Client: What is the target, and where is the binding site?

Consultant: It is a WXG100 family type VII secretion target from Ornithinimicrobiaceae. The site runs along its helices and takes in some loop residues.

Client: The target sequence is: MSEPEEPVGNPLRAELDDLVRRVQEATGRVPGMSAPLTAVGDGDAWRGPAARRFRDQHLDPARSGLYGPLDRLVDDVASVRDGLPREVSPERARELRREWGL

The starting minibinder is: EEEEEEEDEEQLERFREASKVIVAFLRTLQSLLDDAERFLAILQHGDGDPESIKKARQAREKLAAQIKALS

In silico complex, binder last:
Amino acid sequence: MSEPEEPVGNPLRAELDDLVRRVQEATGRVPGMSAPLTAVGDGDAWRGPAARRFRDQHLDPARSGLYGPLDRLVDDVASVRDGLPREVSPERARELRREWGL
Amino acid sequence: EEEEEEEDEEQLERFREASKVIVAFLRTLQSLLDDAERFLAILQHGDGDPESIKKARQAREKLAAQIKALS
């Protein structure tokens, strides 16, 4: 009873690893959007006071304000991942999979 | 006259392209918001470090605010 079956990989750790990857990939797409998003308002396609106002009031702040919080988010997810046990009992793994839809 | 029509079509296509970029940016923000919410749920359930919870909440709030402003 006190001796569990052979441990298995911690599925919550794998989920956090997946979260790190997803955040990094999404964040990596933002620089490629910089030139097209900056061209809103001053480009030939969409220009004028309303377009510039939308760019300056919404697009540029949203884009430029992402990097600090996202860098910290990646670091925090990775830190929590690294603090989790690498292996858990098979029973615990089944509970984690049920709880988090893994 | 033909060159003017071709320029108008090019301008419409550039406008359509800008719209696609804005939509892609919104989808990227939504994906990041979903990730922040899942991380926050994991932290809150698992007695996560209070500083990490604060940072995740800040990221969620910022992303949600930007999505709302662009919607």
């Amino acid at each position: 009873m006190s001796e569990p079956e052979e441990p298995v990989g911690n599925p919550l750790r794998a989920e956090l690893d997946d979260l790190v990857r997803r955040v990094q990939e999404a964040t990596g797409r933002v620089p490629g959007m910089s030139a097209p998003l900056t061209a809103v308002g001053d480009g030939d396609a969409w220009r004028g006071p309303a377009a510039r106002r939308f760019r300056d009031q919404h697009l540029d702040p949203a884009r430029s304000g992402l990097y600090g919080p996202l860098d910290r988010l990646v670091d925090d997810v990775a830190s929590v991942r690294d603090g989790l046990p690498r292996e858990v009992s098979p029973e615990r793994a089944r509970e984690l999979r049920r709880e988090w839809g893994l | 006259e033909e060159e003017e029509e071709e320029e108008d079509e090019e301008q419409l296509e550039r406008f359509r392209e800008a719209s696609k970029v804005i939509v892609a940016f919104l989808r990227t923000l939504q994906s990041l918001l979903d990730d922040a919410e899942r991380f926050l749920a994991i932290l809150q359930h698992g007695d996560g470090d209070p500083e990490s919870i604060k940072k995740a909440r800040q990221a969620r709030e910022k992303l949600a605010a930007q999505i709302k402003a662009l919607s």

Consultant: All structures and binding changes here are computed, with no measurement to confirm them. Each step is compared with the parent, the best design so far.

Client: How does mutating the binder's Ser52 to Ala alter recognition?

Consultant: Predicted recognition worsens. Ser52, in helix 2, has no steady target contact, and the variant has no reliable placement, so contacts don't explain the loss.

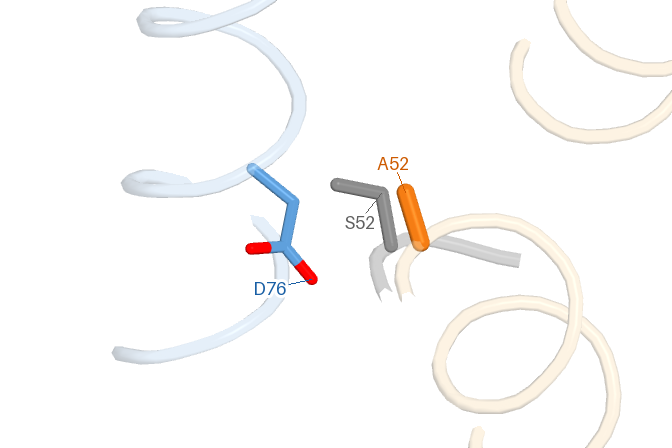
Ser52 to Ala near target Asp76, with the old side chain gray, the new one orange and target residues blue. Only one of the repeated predictions is pictured each time, with dashes for its possible hydrogen bonds; only those that persist from model to model count as bonds in the text.

Client: Does binding shift with Phe15 to Leu, in helix 1?

Consultant: No shift is predicted. Both side chains rest against target Trp46, so a smaller hydrophobe seems sufficient. The parent stays.

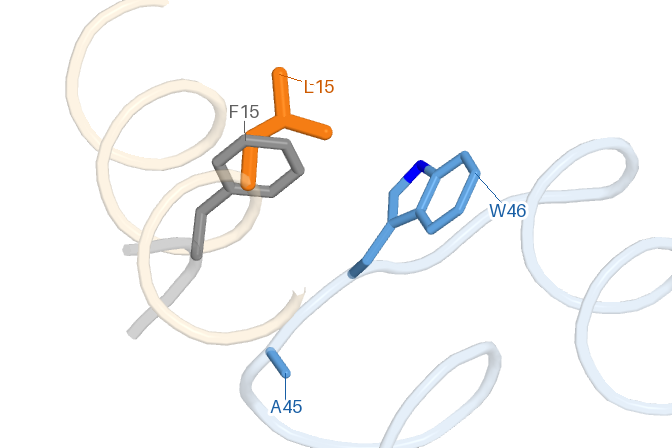
Phe15 to Leu, with target Ala45 and Trp46.

Client: Does Phe25 to His make a better binder?

Consultant: No, a far poorer one is predicted. Phe25, in helix 1, lies against target Met33, Leu37, Ala62, Arg63 and Leu66. With His, the pose is uncertain. A polar ring probably suits this mostly greasy patch badly.

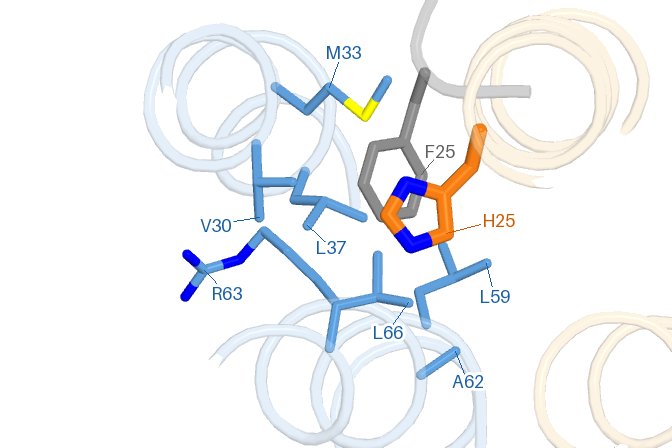
Phe25 to His, with target Val30, Met33, Leu37, Leu59, Ala62, Arg63 and Leu66.

Client: With Phe15 to Asn, Thr28 to Ser and Leu70 to Val, would binding suffer?

Consultant: Yes, it is predicted to. In the parent, Phe15 meets target Trp46, Thr28 meets Ala26, and Leu70 in helix 2 covers Phe54, His58 and Leu59. The variant has no dependable pose. Each mutation trims nonpolar surface, but none can be singled out.

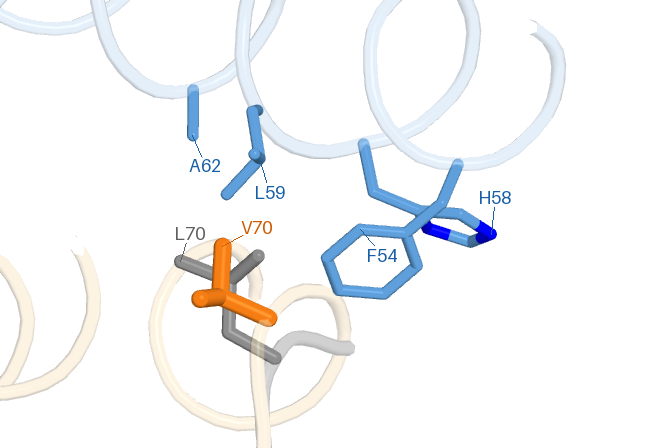
Leu70 to Val, with target Phe54, His58, Leu59 and Ala62.

Client: What do Arg14 to Glu and Lys55 to Arg do to recognition?

Consultant: Predicted recognition improves greatly, making this the parent. In helix 2, Arg55 keeps lysine's salt bridge to target Asp76 and adds packing on Arg72, perhaps through its broad guanidinium group. In helix 1, Glu14 still touches target Asp44 and Ala45, despite now sharing Asp44's charge. Neither mutation can take the credit alone.

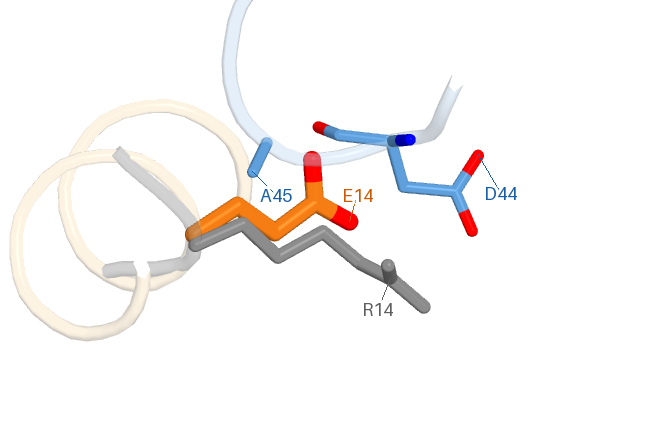
Arg14 to Glu, with target Asp44 and Ala45.

Client: Which way does binding move with Ile22 to Arg?

Consultant: Neither way, in the prediction. This helix 1 position trades target Leu59 for Phe54, while the binder's Phe25 picks up Leu59 and releases Leu37. The exchanges may cancel, and the parent stays.

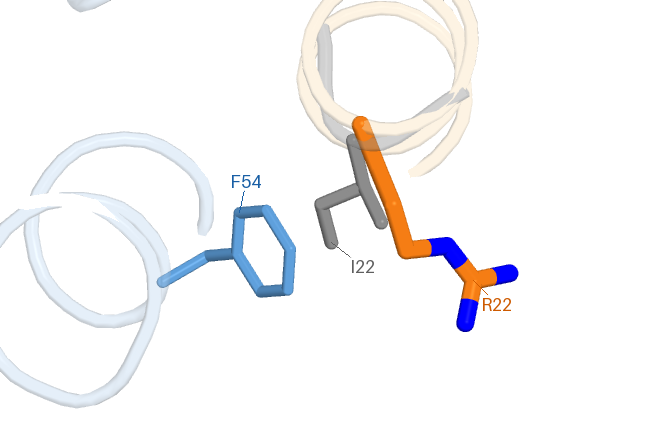
Ile22 to Arg beside target Phe54, with the old binder laid onto the new pose.

Client: Is the Phe39 to Arg version better than the parent?

Consultant: No, they're predicted to be on par, so it isn't kept. Phe39, in helix 1, sits among target Leu16, Leu19, Leu73, Asp76, Val77 and Val80. The pose shifts, and Arg instead forms a salt bridge with Glu15 and a hydrogen bond to Trp100's backbone, which may offset the lost packing.

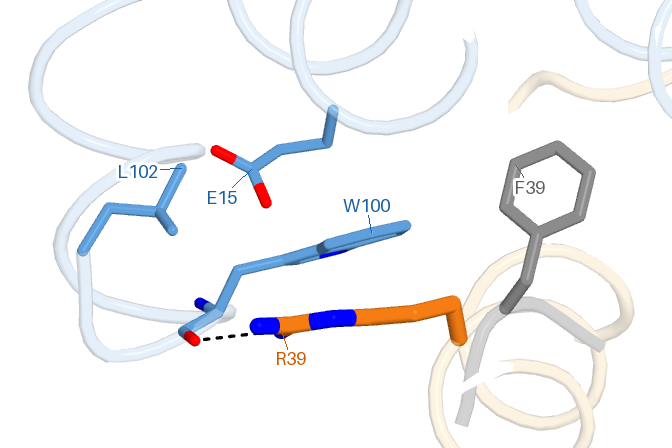
Phe39 to Arg with target Glu15, Trp100 and Leu102, the old binder laid onto the new pose.

Client: Would Phe15 to Tyr, Val21 to Ile and Leu32 to Tyr hurt binding?

Consultant: Yes, severely, by prediction. Along the parent's helix 1, Phe15 grazes target Ala45, Val21 meets Pro36 and Leu37, and Leu32 nestles against Val23, Ala26 and Leu70. All the replacements are larger, so crowding is plausible, but the variant's placement is too uncertain to tell.

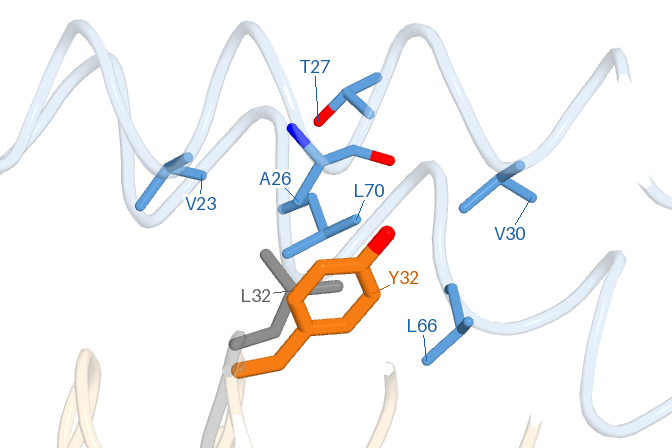
Leu32 to Tyr, with target Val23, Ala26, Thr27, Val30, Leu66 and Leu70.

Client: How does Arg55 to Ala affect recognition?

Consultant: Modelled recognition worsens. Ala still touches target Arg72 but loses the salt bridge to Asp76, suggesting that the positive charge matters. Arg55 stays.

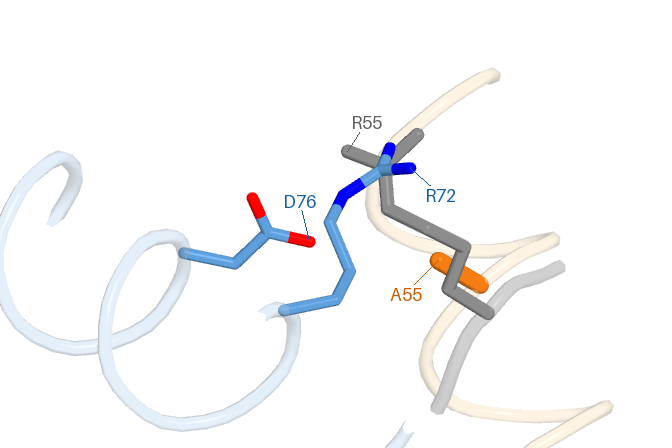
Arg55 to Ala, with target Arg72 and Asp76.

Client: Is there a shift with Ser52 to Ile?

Consultant: Predicted binding shifts upward, and this becomes the parent. Ser only brushes target Asp76, whereas Ile packs against Asp76 and Val80. Its branched hydrophobic side chain probably spans a gap that Ser and Ala cannot.

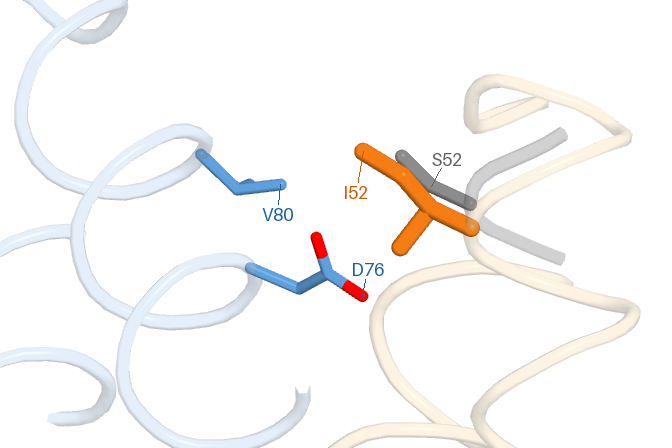
Ser52 to Ile, with target Asp76 and Val80.

Client: Do Thr28 to Met, Phe39 to Leu and Leu70 to Val give a better binder?

Consultant: No, the prediction is a poorer one. Position 28 moves from target Ala26 to Arg29, Val30 and Met33. Leu39 keeps Val77 and Val80 but loses Leu16, Leu73 and Asp76, while Val70 keeps Leu59 but loses Phe54 and His58. The shorter side chains may cost more than Met adds.

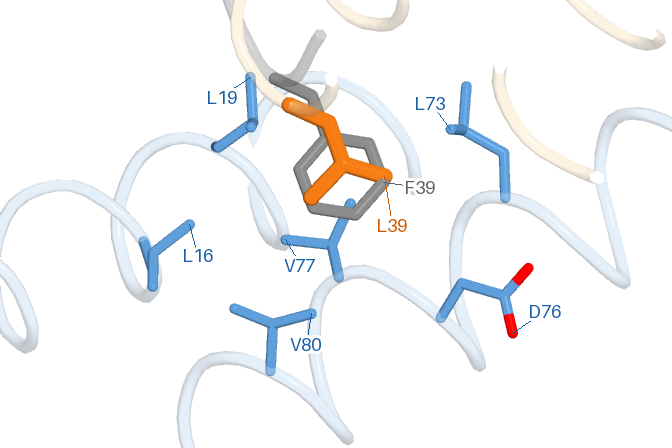
Phe39 to Leu, with target Leu16, Leu19, Leu73, Asp76, Val77 and Val80.

Client: Would binding suffer with Asp35 to Ile?

Consultant: No, it is expected to hold steady. Both helix 1 residues touch target Leu19 and Val23. Ile replaces the salt bridge to target Arg22 with packing against it, apparently an even trade. Asp35 stays.

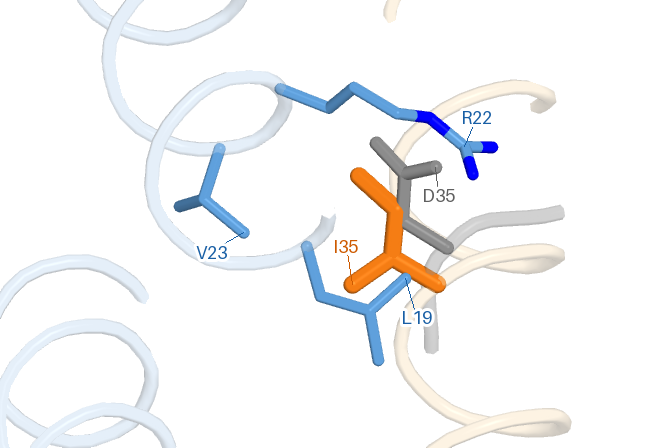
Asp35 to Ile, with target Leu19, Arg22 and Val23.

Client: How do Glu14 to Ala, Ile22 to Arg and Ala69 to His alter recognition?

Consultant: Computed recognition improves, and all are carried forward. Ala14 removes a negative charge near target Asp44 and only skims Arg47 and Gly48. The binder's Arg22 leaves Trp46 and Leu59 for Phe54. In helix 2, His69 hydrogen-bonds to target His58, where Ala merely packed. Ile22 to Arg alone was neutral on an earlier parent, so the others may contribute, but neither is isolated.

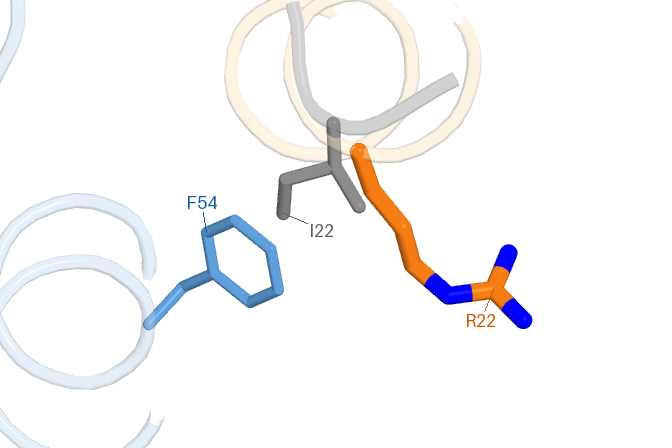
Ile22 to Arg next to target Phe54, with the old binder overlaid on the new pose.

Client: How does binding shift with Asp35 to Ile plus Leu70 to Val?

Consultant: Downward, in the prediction. Ile35 again trades its salt bridge for packing, and Val70 keeps target Phe54 but loses His58. Since Ile35 alone was neutral earlier, the shorter Val is the likelier cause, though the parent has since changed.

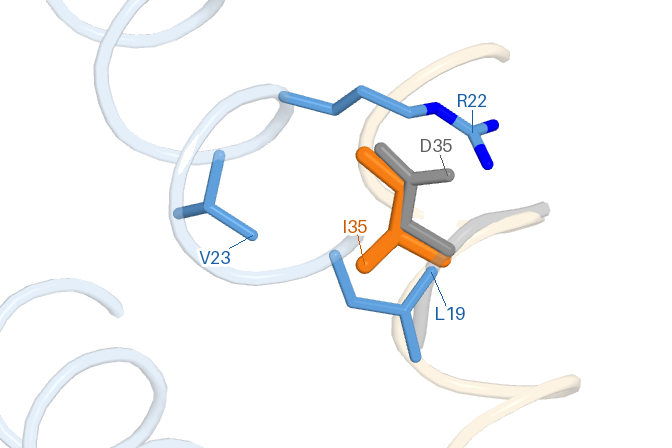
Asp35 to Ile, shown with target Leu19, Arg22 and Val23.

Client: Does Leu32 to Lys beat the parent?

Consultant: No, it's predicted to be poorer. Lys keeps target Val23 and Ala26 and hydrogen-bonds to the backbone of target Arg22, but loses target Leu70. That bond probably cannot repay the lost hydrophobic contact.

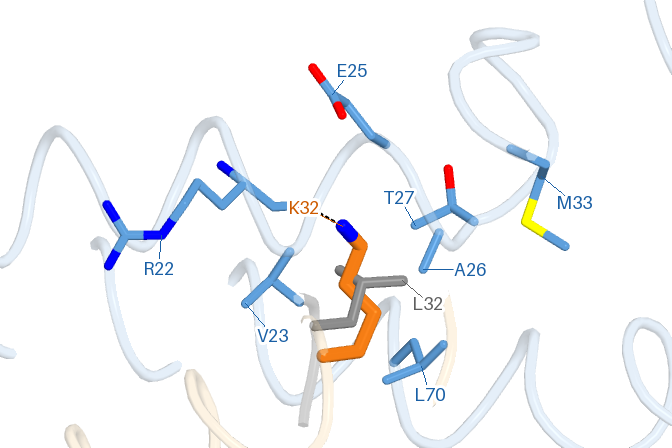
Leu32 to Lys, with target Arg22, Val23, Glu25, Ala26, Thr27, Met33 and Leu70.

Client: Would Thr28 to Ser, Asp35 to Ile and Ala41 to Gly harm binding?

Consultant: Yes, predicted binding suffers. Ser28 leaves target Ala26 for Val30 and a hydrogen bond to Arg29's backbone, and Ile35 gives up the salt bridge. Gly41 loses alanine's contact with target Trp100 and may loosen helix 1, though the blame can't be apportioned.

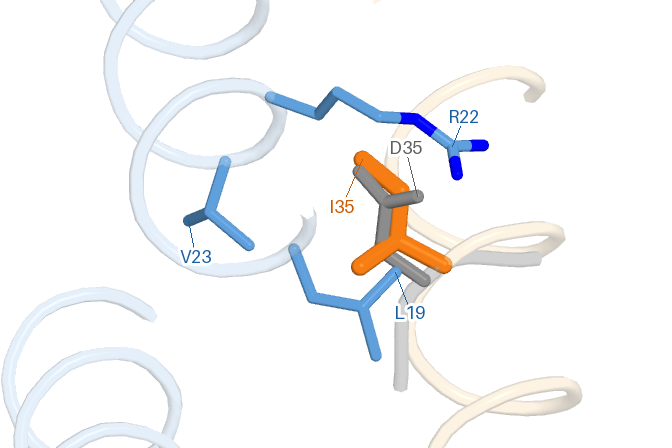
Asp35 to Ile, beside target Leu19, Arg22 and Val23.

Client: What does Ser31 to Glu do to recognition?

Consultant: Predicted recognition is unchanged, so the parent stays. Ser31, in helix 1, hardly reaches target Ala26, while Glu forms a salt bridge with Arg29. Exposure to water may leave that pairing worth little.

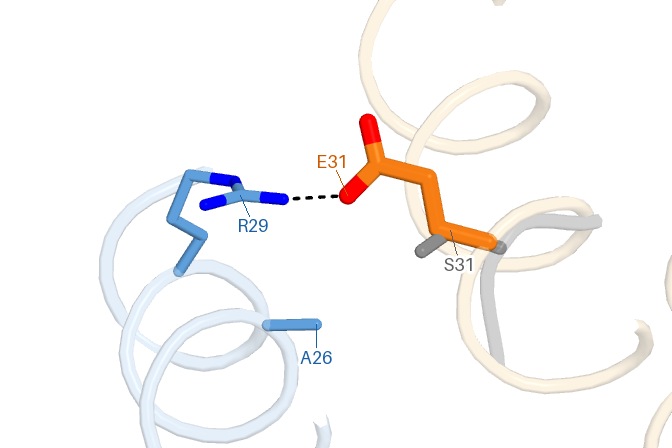
Ser31 to Glu, with target Ala26 and Arg29.

Client: Which design is best overall?

Consultant: The one carrying Arg14 to Ala, Ile22 to Arg, Ser52 to Ile, Lys55 to Arg and Ala69 to His. It is predicted to bind far better than the start, with a confidently modelled interface.

Its sequence is: EEEEEEEDEEQLEAFREASKVRVAFLRTLQSLLDDAERFLAILQHGDGDPEIIKRARQAREKLAAQIKHLS

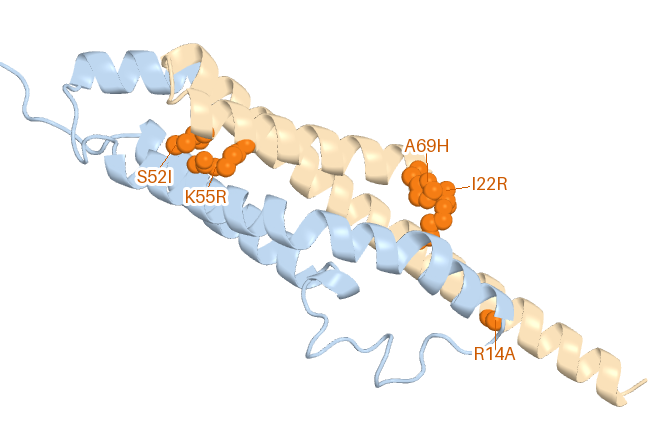
The final complex, target pale blue and binder pale orange, with side chains that differ from the start as orange spheres.

Client: So what does this target want from a binder?

Consultant: The predictions favor a hydrophobic face: Phe25 against target Val30, Leu59 and Ala62, Leu32 against Val23, Ala26 and Leu70, Ile52 against Asp76 and Val80, and probably Leu70 against Phe54 and His58. Phe39 fills the patch around target Leu73 and Val77, although Arg does about as well in a shifted pose.

Among polar contacts, they favor a positive residue at 55 for target Asp76, and possibly His69 for His58. The binder's Arg38, Ile42 and His45 gather around target Trp100, but no step tests them. Positions 22, 31 and 35 tolerate charged or uncharged residues.

They argue against His at 25, Lys at 32 and Ala at 52 or 55, and less firmly against Val at 70, which appears only alongside other mutations. An added salt bridge or hydrogen bond does not by itself ensure better predicted binding.